Designing a minibinder against a gammaproteobacterial toxin

Target, a toxin from Gammaproteobacteria (possibly a single domain of it): MNYRLTAPAKEDLLSIWEYTTDRWNEQQADQYIDTLDTRFVWLTNTSSQWNPRPEIGDGIYTFPEQSHVIVFWELQSDIEILRVLHRRMDLQRHF

Starting minibinder: QISRRALLRMLLNIAEAAVRNGDSAETPVEWFLRYVREQGDPEFDPSYARLFLWLYRIFRRSA

The two are predicted to dock like this:
């Protein structure tokens, strides 16, 4: 099982990198992106830890990572990262 | 004048194309960094190279 990023998820990651760089520095932004990548890989191996979120949509799962929530689903034996949203965002409104 | 957001989107597109074309990461990242320097971006940072390599790795894994 591998992971893939949708176009919106890619934009979310660029926004996270830019925000983190501006708020702290590029080293911390790079580290946070590496942390997210590690978490994405971990999710492909640990489906027992996926949190179902049917109120967002059938087959939608989430997993928290620090200040963000990873929103994803399973597609053709891979996971597809749909969004990476800040924890304080209303997931239903941003979906 | 190119904004940072435009450079980041360009970086994403270059990484995606490199994977699609079967290119190694070395040549596209050197091309991107040269382009950014030629644009005179005062916010240019070697961290763009690291972000490019991260995007390239991710897209290659999912390709």
């Amino acid at each position: 099982m591998n992971y893939r990023l949708t176009a919106p998820a890619k934009e979310d990651l660029l926004s996270i990198w830019e925000y983190t760089t501006d708020r702290w520095n590029e080293q911390q932004a790079d580290q946070y992106i590496d942390t997210l990548d590690t978490r994405f890989v971990w999710l492909t191996n640990t489906s027992s830890q996926w949190n179902p979120r049917p109120e967002i949509g059938d087959g939608i799962y989430t997993f928290p990572e620090q200040s963000h929530v990873i929103v994803f689903w399973e597609l053709q034996s891979d996971i597809e990262i749909l969004r990476v949203l800040h924890r304080r965002m209303d997931l239903q409104r941003h979906f | 004048q190119i904004s940072r957001r435009a450079l980041l989107r360009m970086l994403l597109n270059i990484a995606e194309a490199a994977v699609r074309n079967g290119d190694s990461a070395e040549t596209p990242v050197e091309w991107f960094l040269r382009y950014v320097r030629e644009q005179g971006d005062p916010e240019f940072d070697p961290s763009y190279a690291r972000l490019f390599l991260w995007l390239y790795r991710i897209f290659r894994r999912s390709a």

All structures and outcomes described here are model predictions, and none comes from an experiment.

Candidate 1. The edit L8I weakened predicted binding relative to the starting design. Leu8, in the binder's first helix, had rested against the target's Leu14, Trp17 and Glu18, but with isoleucine the model could not place the binder reliably. Isoleucine is just as hydrophobic but branches closer to the backbone, so shape probably mattered here. The starting design remained the current lead.

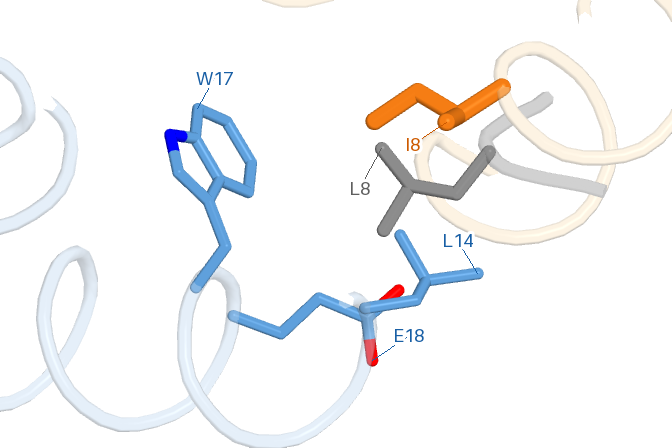
Edit L8I near the target's Leu14, Trp17 and Glu18, with the old side chain in gray, the new one in orange and target residues in blue. The close-ups each come from a single predicted structure, whose polar contacts are dashed; the text follows the consensus of the predictions, so the two can differ.

Candidate 2. With S24D and L51F together, predicted binding was weaker, and neither edit was kept. The binder's Ser24 lay in a loop with no regular target contact, while its Leu51, in the third helix, met the target's Trp17. The variant's position on the target was uncertain. A bulkier phenylalanine may have crowded the tryptophan, although the edits were not tested apart.

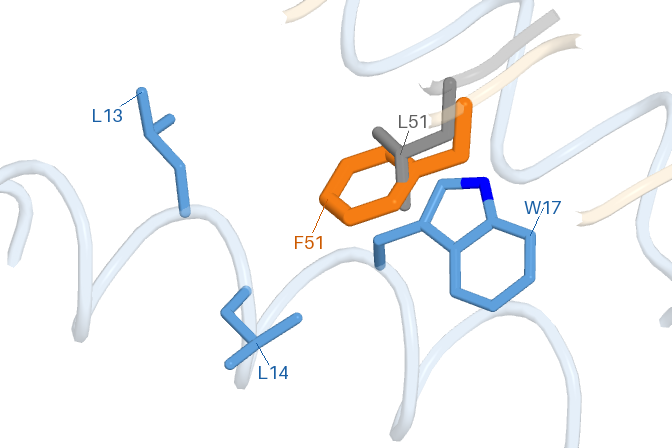
Edit L51F beside the target's Leu13, Leu14 and Trp17.

Candidate 3. Pairing L8M with R61V also gave weaker predicted binding than the current lead. Methionine replaced the leucine that lay against the target's Leu14, Trp17 and Glu18. Valine removed an arginine that had touched the target's Tyr3 and formed a salt bridge with its Asp37. No dependable complex emerged, either loss could have been responsible, and both edits were dropped.

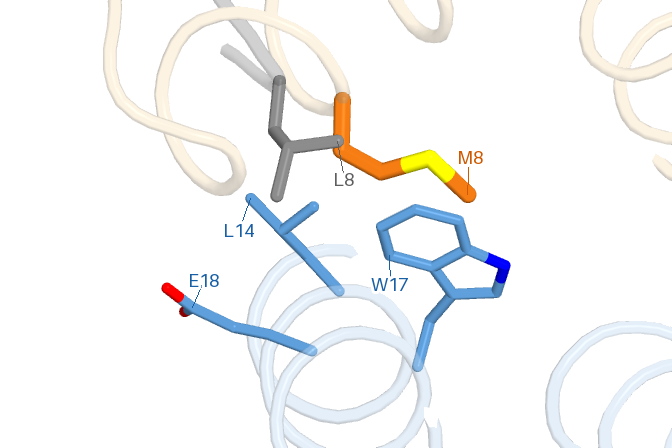
Edit L8M with the target's Leu14, Trp17 and Glu18.

Candidate 4. S47D was predicted to bind more weakly and was discarded. The binder's Ser47, in the third helix, had sat against the target's Glu26. Aspartate would bring a negative charge next to that carboxylate, so repulsion is a plausible reason why the model found no convincing arrangement.

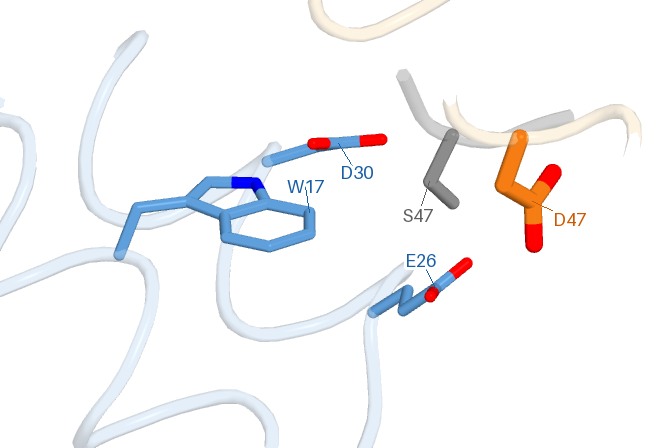
Edit S47D near the target's Trp17, Glu26 and Asp30.

Candidate 5. R4S and D45Y together lowered the predicted strength of binding, leaving the current lead unchanged. The binder's Arg4 had formed salt bridges with the target's Glu18 and Asp22, which a short, neutral serine cannot do. The binder's Asp45 had been uncomfortably close to the like-charged Glu26 of the target. Tyrosine removed that charge, but any benefit was hidden in a variant that could not be docked with confidence.

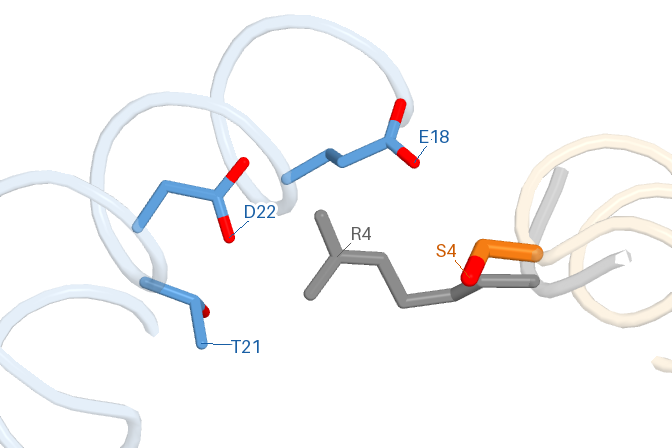
Edit R4S with the target's Glu18, Thr21 and Asp22.

Candidate 6. The edits S47A and W54R made predicted binding much stronger. The binder's Ala47 kept the serine's contact with the target's Glu26 and also reached Trp17. Its Trp54 had lain against the target's Leu13, Ile33 and Asp37. Arg54 still touched Ile33, but now ran alongside Asp30 and Asp34, formed salt bridges with both and hydrogen-bonded to the Asp30 backbone. Arginine seems well suited to this mixed surface, offering a hydrocarbon stem to the isoleucine and a positive tip to the aspartates. The gain belonged to the pair of edits, and this design became the current lead.

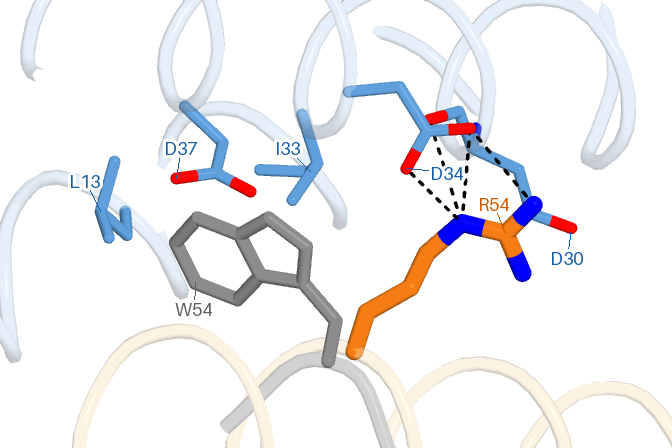
Edit W54R among the target's Leu13, Asp30, Ile33, Asp34 and Asp37.

Candidate 7. S24D, F59L and S62A, made together, strengthened predicted binding, and all were carried forward. Like the serine before it, the binder's Asp24 stayed clear of the target. Leu59 preserved the phenylalanine's contact with the target's Lys10. Ser62 had touched the target's Arg4, whereas Ala62 leaned against its Tyr3, a reasonable partner for a methyl group. Elsewhere, the binder's Arg9 settled against the target's Glu11. No single edit could be credited, but Asp24 was tolerated here, which pointed suspicion at L51F in candidate 2.

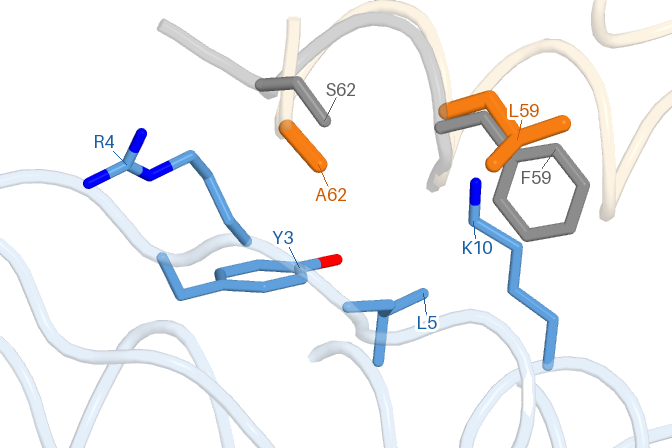
Edits S62A and F59L near the target's Tyr3, Arg4, Leu5 and Lys10.

Candidate 8. After Y48F and L53R, predicted binding was essentially unchanged, so the current lead stayed. In that design the binder's Tyr48 no longer held its original contact with the target's Trp17, and phenylalanine only grazed that ring. Neither leucine nor arginine at binder position 53 engaged the target consistently. The outcome fitted an interface that had hardly changed.

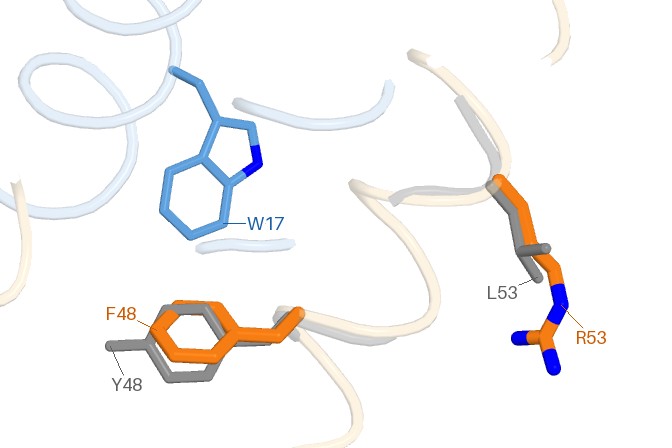
Edits Y48F and L53R, shown with the target's Trp17.

Candidate 9. L12Y left predicted binding far weaker and was set aside. Leu12, in the binder's first helix, had nestled against the target's Leu14 and Lys10, whose long side chain is nonpolar for much of its length. With tyrosine there, the model gave no trustworthy complex. The rigid ring and its hydroxyl were probably too much for a space that fitted leucine.

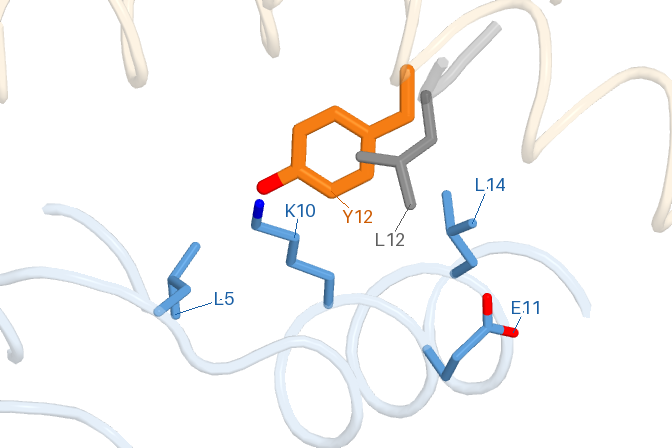
Edit L12Y near the target's Leu5, Lys10, Glu11 and Leu14.

Candidate 10. R4Y on its own produced much weaker predicted binding than the current lead. The binder's Arg4 had lain along the target's Glu18 and paired its charge with Glu18 and Asp22. Tyrosine is large and can hydrogen-bond, but it is neutral, and the binder's placement became unreliable. This suggested that bulk could not stand in for charge. Arginine was retained.

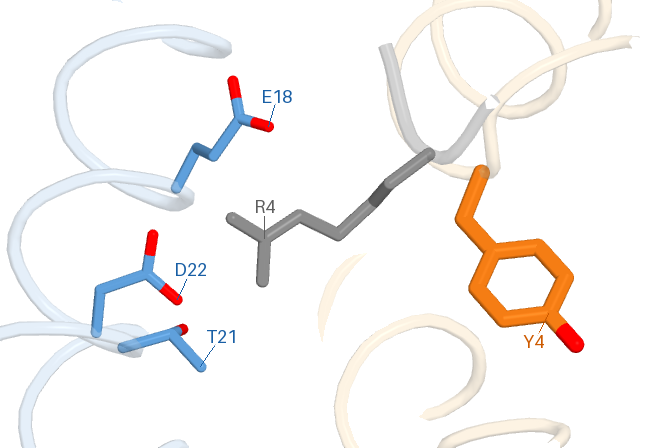
Edit R4Y, laid onto the earlier design's pose, with the target's Glu18, Thr21 and Asp22.

Candidate 11. With Q1M and R4T, predicted binding was again far weaker, and both edits were rejected. The binder's Gln1 had made no lasting target contact, so the likelier cause was the loss of its Arg4 salt bridges to the target's Glu18 and Asp22. As with serine and tyrosine, a neutral residue at position 4 came with an unresolved binding mode.

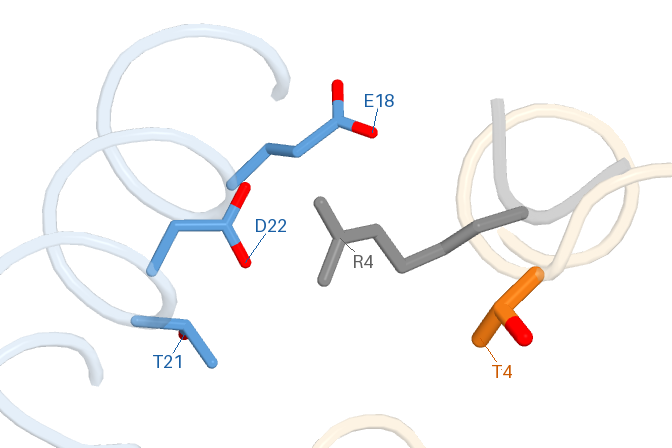
Edit R4T, overlaid on the earlier design's pose, with the target's Glu18, Thr21 and Asp22.

Candidate 12. D41Y combined with Y48F gave stronger predicted binding and a new current lead. The binder's Phe48 now rested on the target's Trp17, restoring an aromatic contact that Tyr48 had lost. Loop position 41 of the binder had no steady partner on the target as either aspartate or tyrosine. Because Y48F had brought no gain alongside L53R, it could not simply be given the credit. D41Y may have helped indirectly, perhaps by removing a negative charge from a binder facing an acidic surface, but the contacts did not show how.

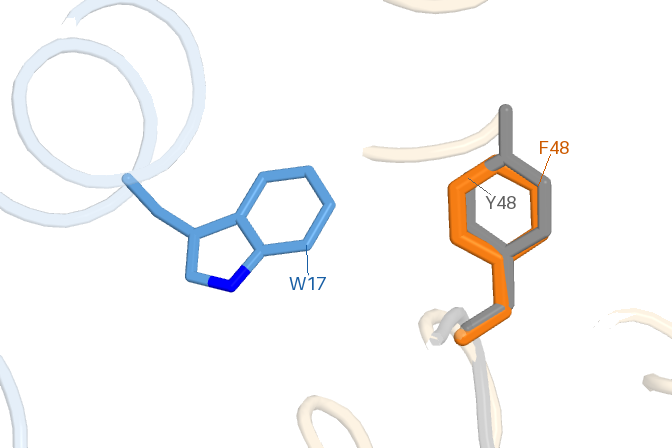
Edit Y48F beside the target's Trp17.

Candidate 13. R5Q and R9H weakened predicted binding sharply and were not adopted. The binder's Arg5 had formed salt bridges with the target's Glu11 and Glu18, hydrogen-bonded to Ser15 and the Glu11 backbone, and touched Leu14. Its Arg9 had also paired with Glu11. Glutamine is neutral and histidine mostly so, which probably left these glutamates without partners. The model no longer settled on a complex.

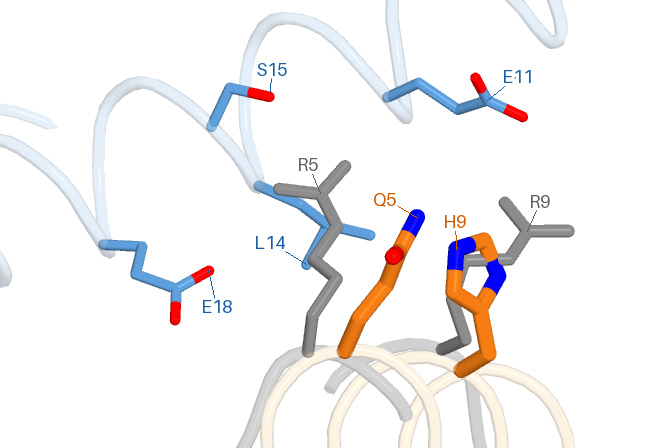
Edits R5Q and R9H near the target's Glu11, Leu14, Ser15 and Glu18.

Candidate 14. For R5T with R61I, predicted binding was much weaker, and the current lead stood. Threonine lacks the reach and charge that the binder's Arg5 had used around the target's Glu11, Ser15 and Glu18. Isoleucine could in principle replace Arg61 against the target's Tyr3 and Val41, but could not form its salt bridge with Asp37. No reliable structure of the complex resulted, and the cost could not be divided between the edits.

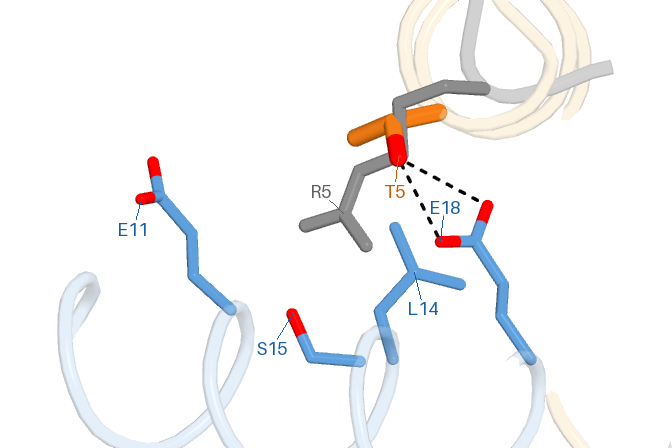
Edit R5T with the target's Glu11, Leu14, Ser15 and Glu18.

Candidate 15. R50H and R54T made predicted binding far weaker, so both arginines were kept. The binder's Arg50 had formed salt bridges with the target's Glu26 and Asp30, whereas His50 touched Asp30 and hydrogen-bonded to Asp34. Thr54 offered only a hydrogen bond to Asp34, giving up the arginine's salt bridges, its backbone hydrogen bond and its contact with Ile33. The binder's Ala47 also lost touch with the target's Trp17. Neutral hydrogen bonds were apparently a poor substitute for charge pairing on this acidic stretch.

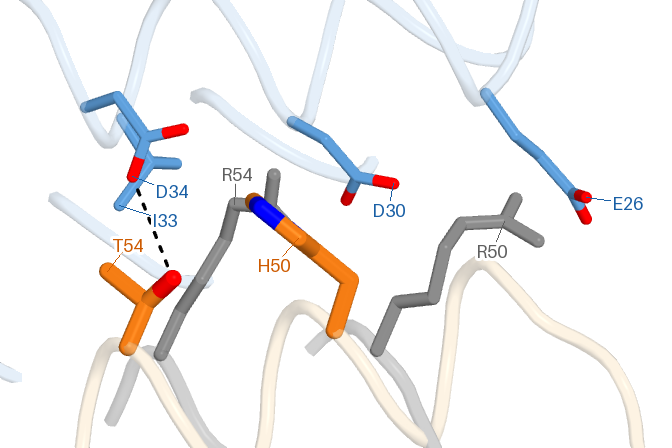
Edits R54T and R50H near the target's Glu26, Asp30, Ile33 and Asp34.

Candidate 16. The edit L55M strengthened predicted binding, and the variant took over as the current lead. Leu55, in the binder's third helix, had only brushed the target's Leu14, while methionine made firm contact with its Leu13. The longer, more flexible side chain probably reached a hydrophobic spot that leucine could not. The binder's Arg5 also drew up against the target's Ser15. With no other edit present, this gain could be assigned to methionine.

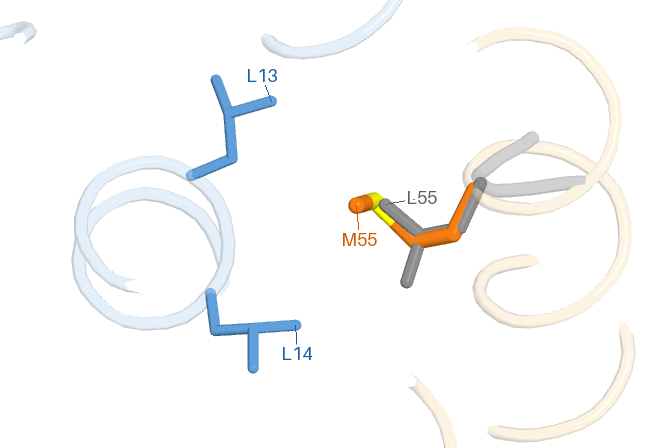
Edit L55M beside the target's Leu13 and Leu14.

Candidate 17. R9E together with A62S yielded much weaker predicted binding, and neither edit was kept. The binder's Arg9 had formed a salt bridge with the target's Glu11, and its Ala62 had touched the target's Tyr3. The variant could not be positioned with any certainty. Serine at position 62 had been compatible with a bound complex earlier, so repulsion between the new glutamate and Glu11 was the likelier cause.

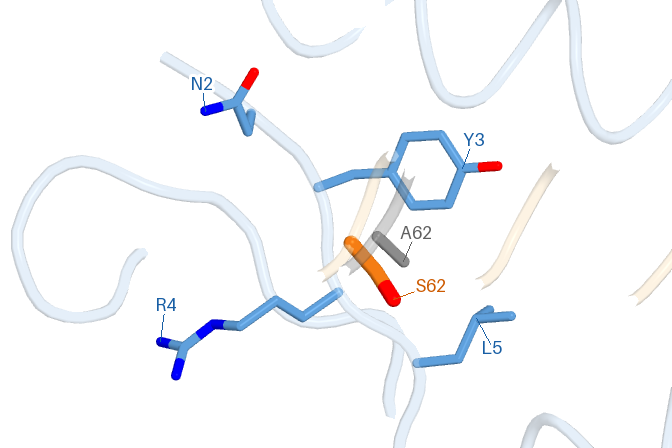
Edit A62S near the target's Asn2, Tyr3, Arg4 and Leu5.

The best design overall was candidate 16, which carried S24D, D41Y, S47A, Y48F, W54R, L55M, F59L and S62A. Its interface was modelled with confidence, and its predicted binding was far stronger than that of the starting design.

Final minibinder: QISRRALLRMLLNIAEAAVRNGDDAETPVEWFLRYVREQGYPEFDPAFARLFLRMYRILRRAA

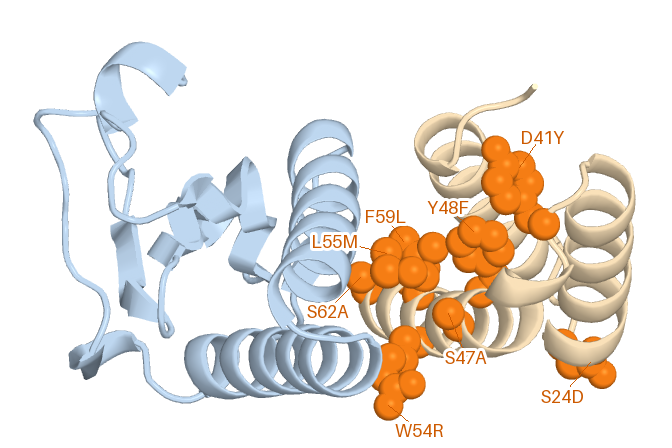
The whole final complex, with the target in pale blue, the binder in pale orange and side chains that differ from the start as orange spheres.

Against this target, the predictions favor long, positively charged side chains facing its acidic helices. In the binder's first helix, Arg4, Arg5 and Arg9 serve the target's Glu11, Glu18 and Asp22. In the third, Arg50, Arg54 and Arg61 serve its Glu26, Asp30, Asp34 and Asp37. Every candidate that replaced one of these arginines had weaker predicted binding, although only Arg4 was tested alone. The binder's Glu16 supplies the reverse pairing with the target's Lys10, but was never varied.

Between the charges, the predictions favor closely fitted nonpolar residues: the binder's Leu8, Ala47, Phe48 and Leu51 around the target's Trp17, Leu12 against Lys10 and Leu14, and Met55 reaching Leu13. Near the end of the binder, Ile58 and Ala62 meet the target's Tyr3, and Leu59 meets its Lys10. Of the edits retained, only L55M showed a benefit in isolation.

The predictions argue against neutral replacements for the interface arginines, and against acidic residues facing the target's carboxylates, as at binder position 47 and probably position 9. They also disfavor isoleucine at position 8, tyrosine at position 12 and, less certainly, phenylalanine at position 51.